Student: The target is an acyltransferase from Cyanobacteriota: MQTAQDKKLRYQICCEKLPLAVYREVAAHLRQVEGVETGLIPQQSQHFDYTQSQVGGLWVEYSEQVNPGARQQVDRILAYYSDRFGPWEPS

The starting design is a 92-residue minibinder: GLEELENMVERVANEILKEGIEPSPPVWLGKEDNFYRIRINILLYKEGILVASFREEIIVPLDSSEEEIEKKVRERIEKVIKKKYPKYFKNQ

Backbone model:
């Protein structure tokens, strides 16, 4: 039954001025966590600004059956990058 | 060790935050010539969704007691929560 599997916890976050290459790194690390999916969110601005990333953030999605250890792993990955590049914001 | 420091930061944050707000506090510890540098990166979740994050840096003398370190951690986290995230502060 597919409908029970569709109730996944999902959220979107961004980090101001995080470069595209770093967003890709974050996503690659997050995908290695069992039960976690992620993808990049395109920048929605119509105005070019080379000081801003072409990516407006990333989404994180946990399977309904993901264990608490997966969240801890995600938290350590996110904190590693926020320590170096600035805070993650909900988006 | 580092795990005990992270557990203390998590406990302190839980004492400051409203019920239902869950802190996840990765901490980094560095030792300098005359002090420890404690870098606290706290992620705040509500119902599993990240709603805030912040980083703080605390400098303590090498001879600081655990109680002195905890007091400084508590004061810093409380200040940030009251100023930037008052809606998550327990005693509004």
């Amino acid at each position: 039954m597919q409908t029970a599997q569709d109730k996944k916890l999902r959220y979107q976050i961004c980090c101001e001025k995080l470069p595209l290459a770093v967003y890709r790194e974050v996503a690659a690390h997050l995908r290695q966590v069992e039960g976690v999916e992620t993808g990049l969110i395109p920048q929605q601005s119509q105005h070019f600004d080379y000081t801003q990333s072409q990516v407006g953030g990333l989404w994180v999605e946990y399977s309904e059956q993901v264990n608490p250890g997966a969240r801890q792993q995600v938290d350590r990955i996110l904190a590693y990058y926020s320590d170096r590049f600035g805070p993650w914001e909900p988006s | 060790g580092l795990e005990e420091l992270e557990n203390m930061v998590e406990r302190v944050a839980n004492e400051i935050l409203k019920e239902g707000i869950e802190p996840s506090p990765p901490v980094w510890l560095g030792k300098e010539d005359n002090f420890y540098r404690i870098r606290i990166n706290i992620l705040l979740y509500k119902e599993g969704i990240l709603v805030a994050s912040f980083r703080e840096e605390i400098i303590v003398p090498l001879d600081s007691s655990e109680e002195e370190i905890e007091k400084k951690v508590r004061e810093r986290i409380e200040k940030v929560i009251k100023k930037k995230y008052p809606k998550y502060f327990k005693n509004q």

Where do they meet?

Tutor: All structures and binding outcomes here are computed, not measured. Three binder strands cover a helical stretch of the target that includes Asp75, Ala79 and Asp83, and reach its neighbouring Leu9, Tyr11, Ile13 and Trp88. Binder Ser24 and Tyr45 hydrogen-bond to Asp75, while binder Arg39, Asn41 and Arg55 engage Asp83. The binder's Trp28, Leu43, Ile49 and Leu50 supply much of the packing.

Student: What does Tyr45→Lys do in the first trial?

Tutor: The variant is predicted to bind more weakly. On the binder's second strand, Tyr45 lies against target Tyr11, Arg71 and Asp75. Lysine forms a salt bridge with Asp75 but leaves the other two, and binder Glu22 loses its bridge to Arg71. Here the new charge pair apparently does not repay those losses. The start remains the working design.

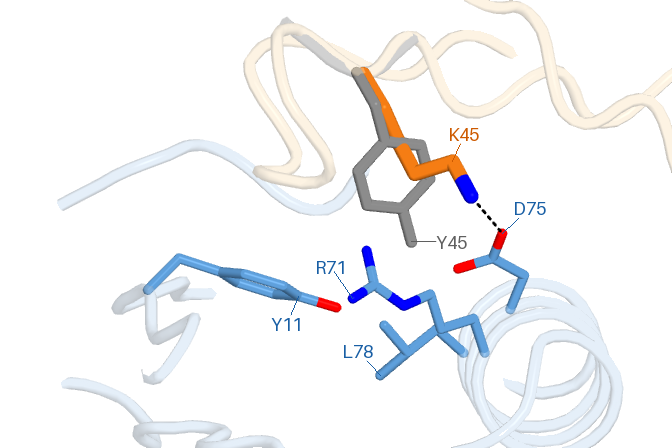
Tyr45→Lys beside target Tyr11, Arg71 and Asp75, with the old side chain gray, the new one orange and target residues blue. Only one of the repeated predictions is pictured each time, with dashes for its possible hydrogen bonds; the text follows the consensus of the predictions, so the two can differ.

Student: And Tyr45→Arg + Glu47→Lys + Ile49→Leu + Leu50→Ile?

Tutor: Predicted binding is far weaker. Before the change, binder Ile49 and Leu50 on the third strand cover target Leu9, Tyr11 and Ile13, and the loop residue Glu47 grazes Leu9. The variant cannot be placed reliably, so its contacts are unknown and no single mutation can be blamed.

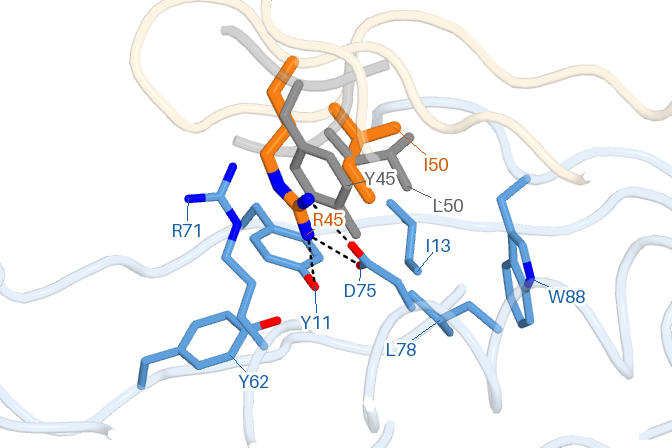
Tyr45→Arg and Leu50→Ile with target Tyr11, Ile13, Asp75 and Trp88.

Student: What about Ser24→Asn + Arg39→Lys + Tyr45→Arg + Ile49→Leu?

Tutor: This too is predicted to bind far more weakly, with no trustworthy arrangement of the complex. It alters partners of both target aspartates: binder Ser24 and Tyr45 at Asp75, and Arg39 at Asp83. Polar contacts depend on reach and angle, so even similar side chains may fail to preserve them.

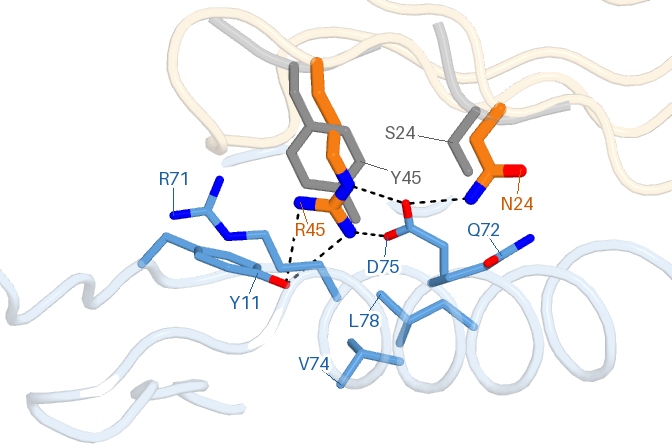
Tyr45→Arg and Ser24→Asn near target Tyr11, Arg71 and Asp75.

Student: How does Asn41→Val + Ile42→Val fare?

Tutor: It is predicted to bind more tightly and becomes the working design. On the second strand, position 41 gives up its hydrogen bond to target Asp83, but valine still rests against that residue and also reaches Ala79. Binder Leu50 gains contact with target Trp88. Position 42 has no lasting target contact either way. A small nonpolar group plausibly suits the alanine's methyl, though the two mutations are not tested apart.

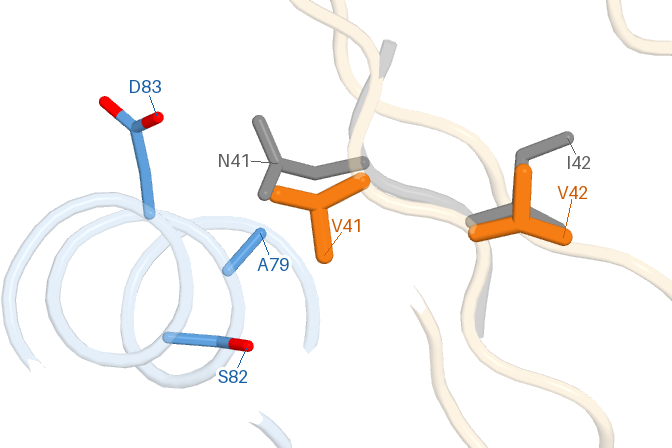
Asn41→Val + Ile42→Val with target Ala79, Ser82 and Asp83.

Student: What comes of Ile49→Trp + Leu50→Phe + Ala52→Ser + Ser53→His?

Tutor: Much weaker predicted binding, and no dependable placement. In the working design, this third strand lies along target Tyr11, Ile13 and Trp88, with binder Ser53 hydrogen-bonded to the Trp88 backbone. Three new rings may crowd that fit, but this is an inference.

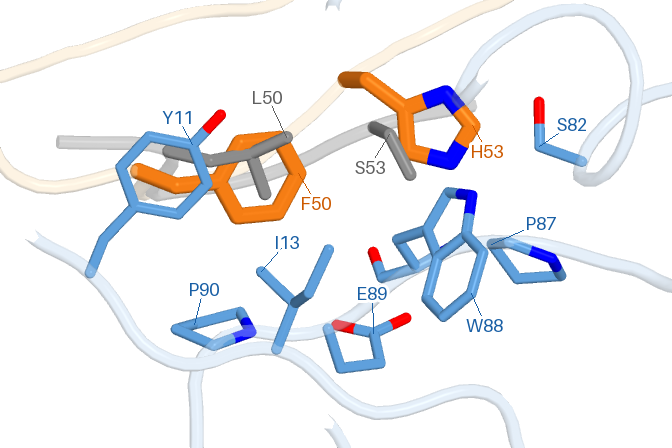
Leu50→Phe and Ser53→His beside target Tyr11, Ile13 and Trp88.

Student: And Glu47→Lys + Leu50→Gln?

Tutor: The pair is predicted to bind far more weakly, and its position on the target is uncertain. Binder Leu50 sits among target Tyr11, Ile13 and Trp88, a hydrophobic patch likely to disfavor a polar amide. Binder Glu47 only brushes the target, though its charge reversal could also matter.

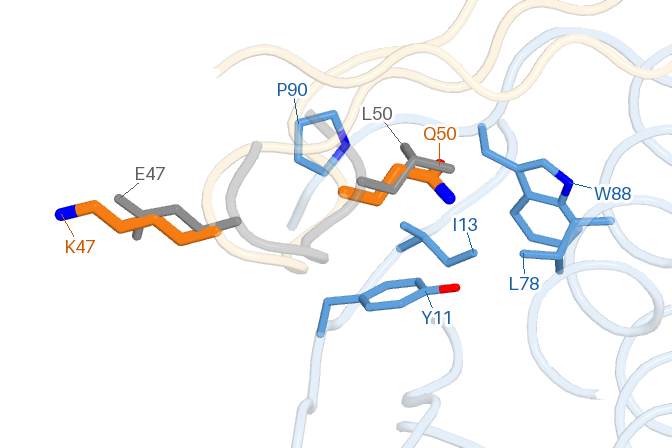
Leu50→Gln + Glu47→Lys near target Tyr11, Ile13 and Trp88.

Student: What does Trp28→Phe do?

Tutor: With this one mutation the binder is predicted to bind more tightly, so it joins the working design. From the first strand, either ring lies against target Ala79, Tyr80 and Asp83. The smaller ring may fit more easily, but the unchanged contacts do not explain the gain.

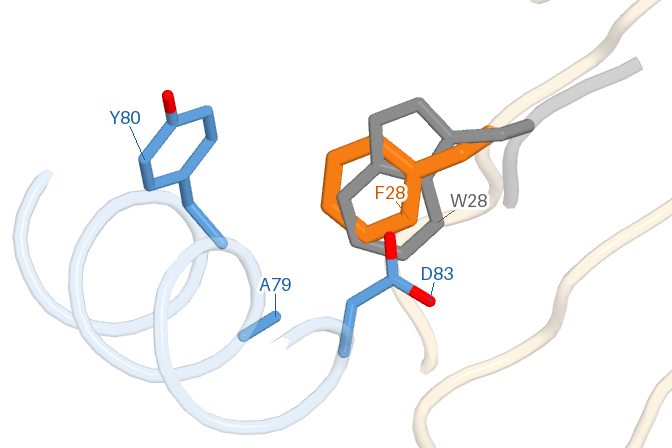
Trp28→Phe with target Ala79, Tyr80 and Asp83.

Student: How about Gly30→Glu + Leu43→Ile?

Tutor: It is predicted to bind about as tightly, and the working design stays. Binder position 30, on the first strand, makes no consistent target contact before or after. On the second, Ile43 meets target Asp75 as leucine does, which fits an exchange between similarly sized nonpolar groups.

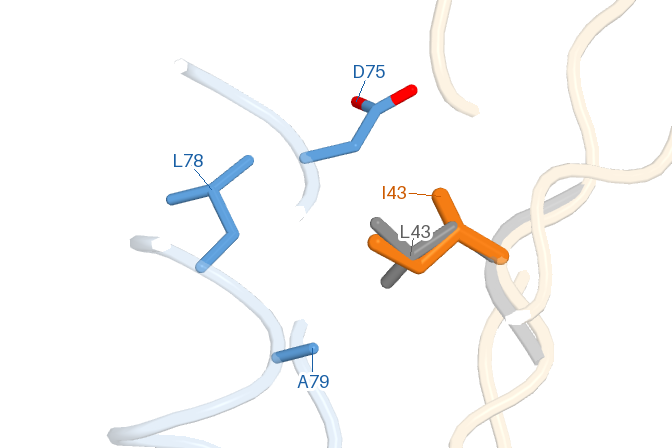
Leu43→Ile beside target Asp75, Leu78 and Ala79.

Student: What happens with Tyr45→Lys + Ser64→Ala?

Tutor: Binding is predicted to be far weaker, with no reliable bound structure. In the working design, Tyr45 both packs against and hydrogen-bonds to target Tyr11 and Asp75, whereas binder Ser64 is a loop residue without stable target contact. That makes losing the tyrosine the likelier cause.

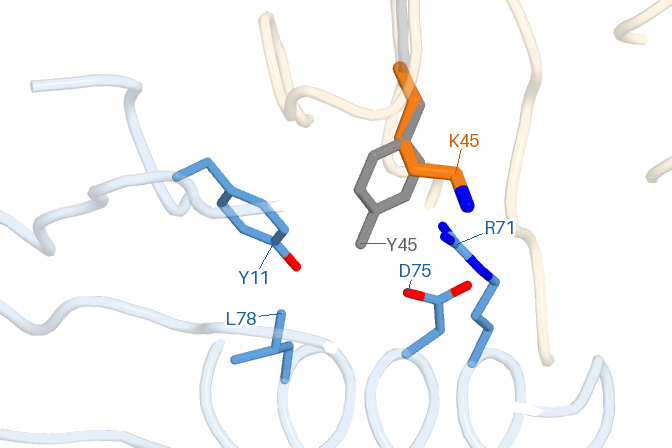
Tyr45→Lys, overlaid on the earlier design's pose, with target Tyr11, Arg71 and Asp75.

Student: And Tyr45→Lys alone, on this working design?

Tutor: It is also predicted to bind far more weakly, so the drop does not require Ser64→Ala. Lysine pairs with target Asp75, but the ring's packing and hydrogen bonds disappear. Binder Ile49 gains contact with target Leu9, evidently too little to compensate.

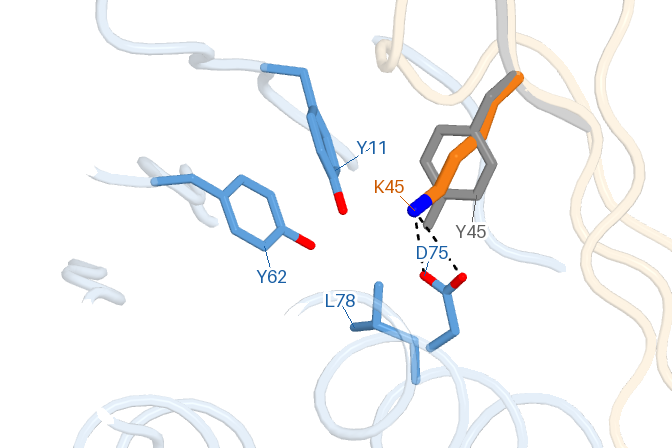
Tyr45→Lys with target Tyr11, Tyr62, Asp75 and Leu78.

Student: What does Pro26→Leu + Val27→Ile give?

Tutor: Predicted binding is about unchanged, and neither mutation is kept. On the first strand, Leu26 retains proline's contacts with target Arg76 and Ala79 and adds Asp75, while position 27 loses a faint touch on Arg76. Binder Leu43 gains target Leu78, but binder Leu50 loses Trp88. These shifts may cancel.

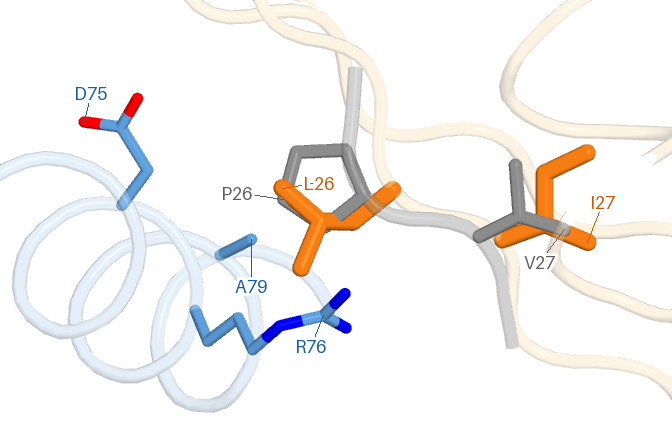
Pro26→Leu + Val27→Ile near target Asp75, Arg76 and Ala79.

Student: And Pro26→Tyr + Val27→Trp + Tyr45→Arg + Ser53→Ile?

Tutor: That variant is predicted to bind much more weakly and finds no convincing position. It puts large rings on the first strand, replaces binder Tyr45, and removes the Ser53 hydroxyl from beside the target's Trp88 backbone. Any of these could contribute.

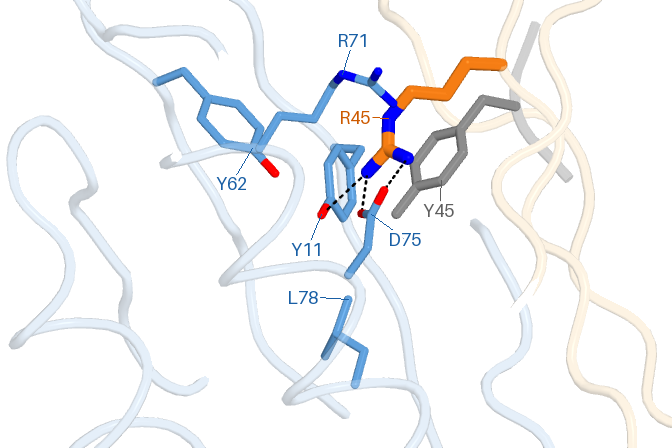
Tyr45→Arg beside target Tyr11, Arg71 and Asp75.

Student: What about Pro26→Ser + Gly30→Glu + Tyr45→Lys + Tyr85→Phe?

Tutor: This combination is predicted to bind more tightly, and all four enter the working design. Lys45 again trades tyrosine's contacts for a salt bridge to target Asp75. Ser26 only skims the helix where proline rests against Arg76 and Ala79, and neither binder position 30 nor loop position 85 holds a target contact. Binder Val41, Leu43 and Ile49 gain packing against target Ser82, Leu78 and Leu9, respectively, while binder Arg55 loses its packing and salt bridge with Asp83.

Since lysine alone weakens predicted binding, its effect seems to depend on the accompanying mutations. Perhaps they let the strands settle differently, but the contacts do not show which is responsible.

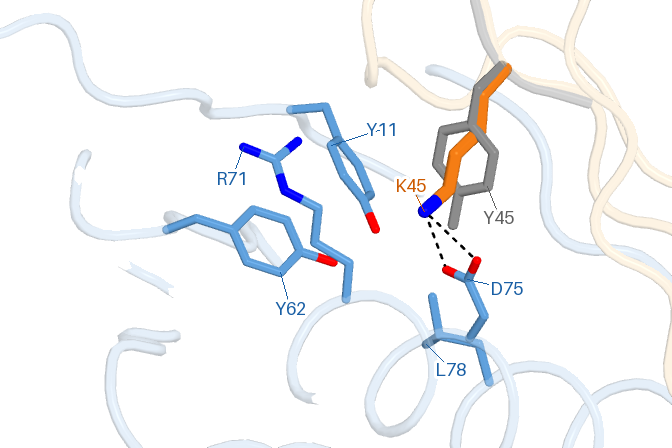
Tyr45→Lys with target Tyr11, Arg71, Asp75 and Leu78.

Student: How does Leu43→Met fare?

Tutor: It is predicted to bind more weakly, so leucine stays. Methionine keeps the contacts with target Asp75 and Leu78 and even adds Ala79, so contacts alone do not account for the loss. Its more flexible chain may cost more to hold in place.

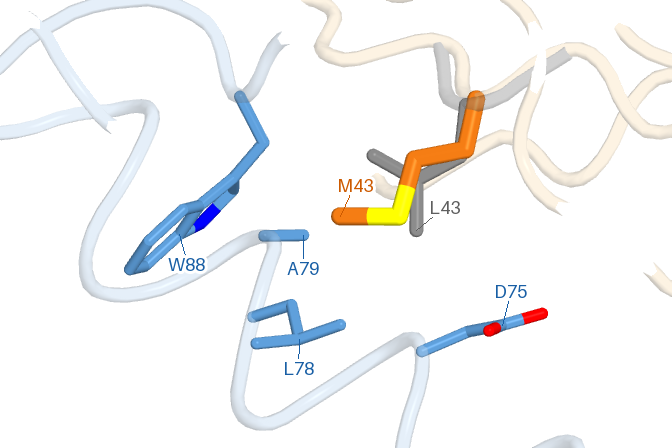
Leu43→Met beside target Asp75, Leu78 and Ala79.

Student: And Val41→Leu + Leu43→Val + Gly48→Arg + Ala52→Leu?

Tutor: Far weaker binding is predicted, with no credible docked arrangement. Binder Val41 and Leu43, both against the target helix, change size. Binder Gly48, in a loop near target Leu9, Tyr11 and Arg71, and Ala52, near target Trp88 and Pro90, become bulky. A poorer match of shapes is plausible.

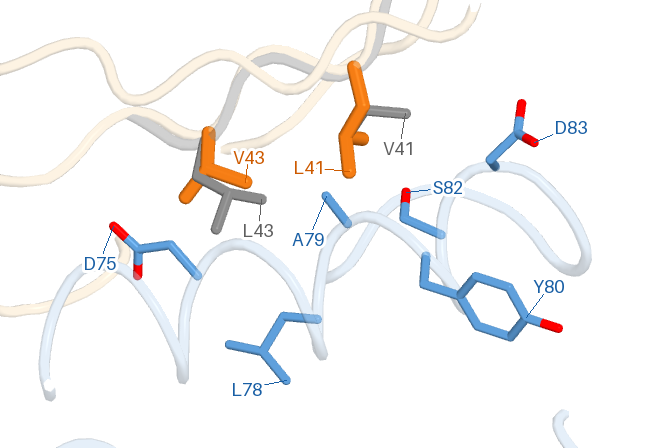
Val41→Leu and Leu43→Val, overlaid on the earlier design's pose, with target Asp75, Leu78, Ala79 and Asp83.

Student: What does Leu43→Glu do?

Tutor: The binder is predicted to bind far more weakly and can no longer be placed with confidence. Leucine lies against target Asp75 and Leu78, so glutamate would put a negative charge beside both another acid and a hydrophobic side chain. Repulsion and the cost of burying that charge are likely reasons.

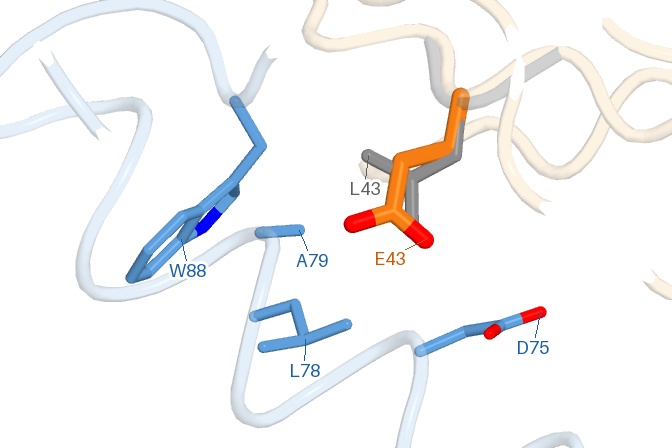
Leu43→Glu, overlaid on the earlier design's pose, with target Asp75, Leu78 and Ala79.

Student: Which design is best overall?

Tutor: The one carrying Pro26→Ser + Trp28→Phe + Gly30→Glu + Asn41→Val + Ile42→Val + Tyr45→Lys + Tyr85→Phe. It is predicted to bind far more tightly than the start, with a confidently modelled interface. Its sequence is: GLEELENMVERVANEILKEGIEPSPSVFLEKEDNFYRIRIVVLLKKEGILVASFREEIIVPLDSSEEEIEKKVRERIEKVIKKKFPKYFKNQ

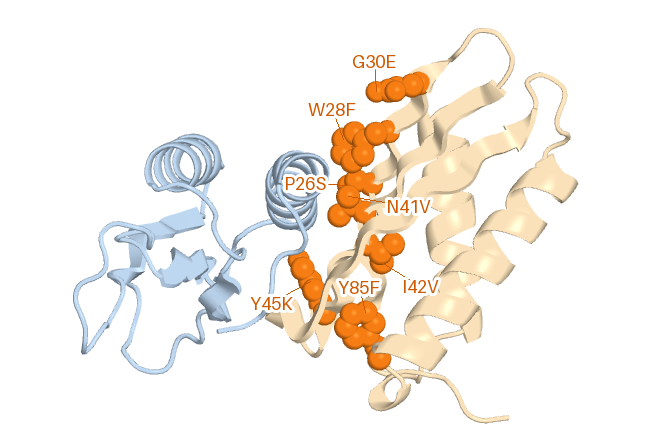
The final complex, with the target pale blue, the binder pale orange and side chains that differ from the start as orange spheres.

Student: So what does this target want from a binder?

Tutor: The predictions favor moderately sized nonpolar side chains against its helix: binder Phe28 over tryptophan, Val41 as introduced with Val42, and Leu43, where isoleucine appears tolerated. Binder Ile49 and Leu50 cover the target's Leu9, Tyr11, Ile13 and Trp88 patch.

Around that packing, the favored design pairs binder Ser24 and Lys45 with target Asp75, Arg39 with target Asp83, and Glu6 with target Arg76, while binder Ser53 and Arg55 hydrogen-bond to the target backbone. At position 45, the predictions prefer tyrosine as a single choice, and favor lysine only in the company of Ser26, Glu30 and Phe85.

They disfavor methionine and especially glutamate at 43. Less certainly, because the mutations come in groups, they also disfavor arginine at 45, a polar residue at 50 and added bulk along the third strand.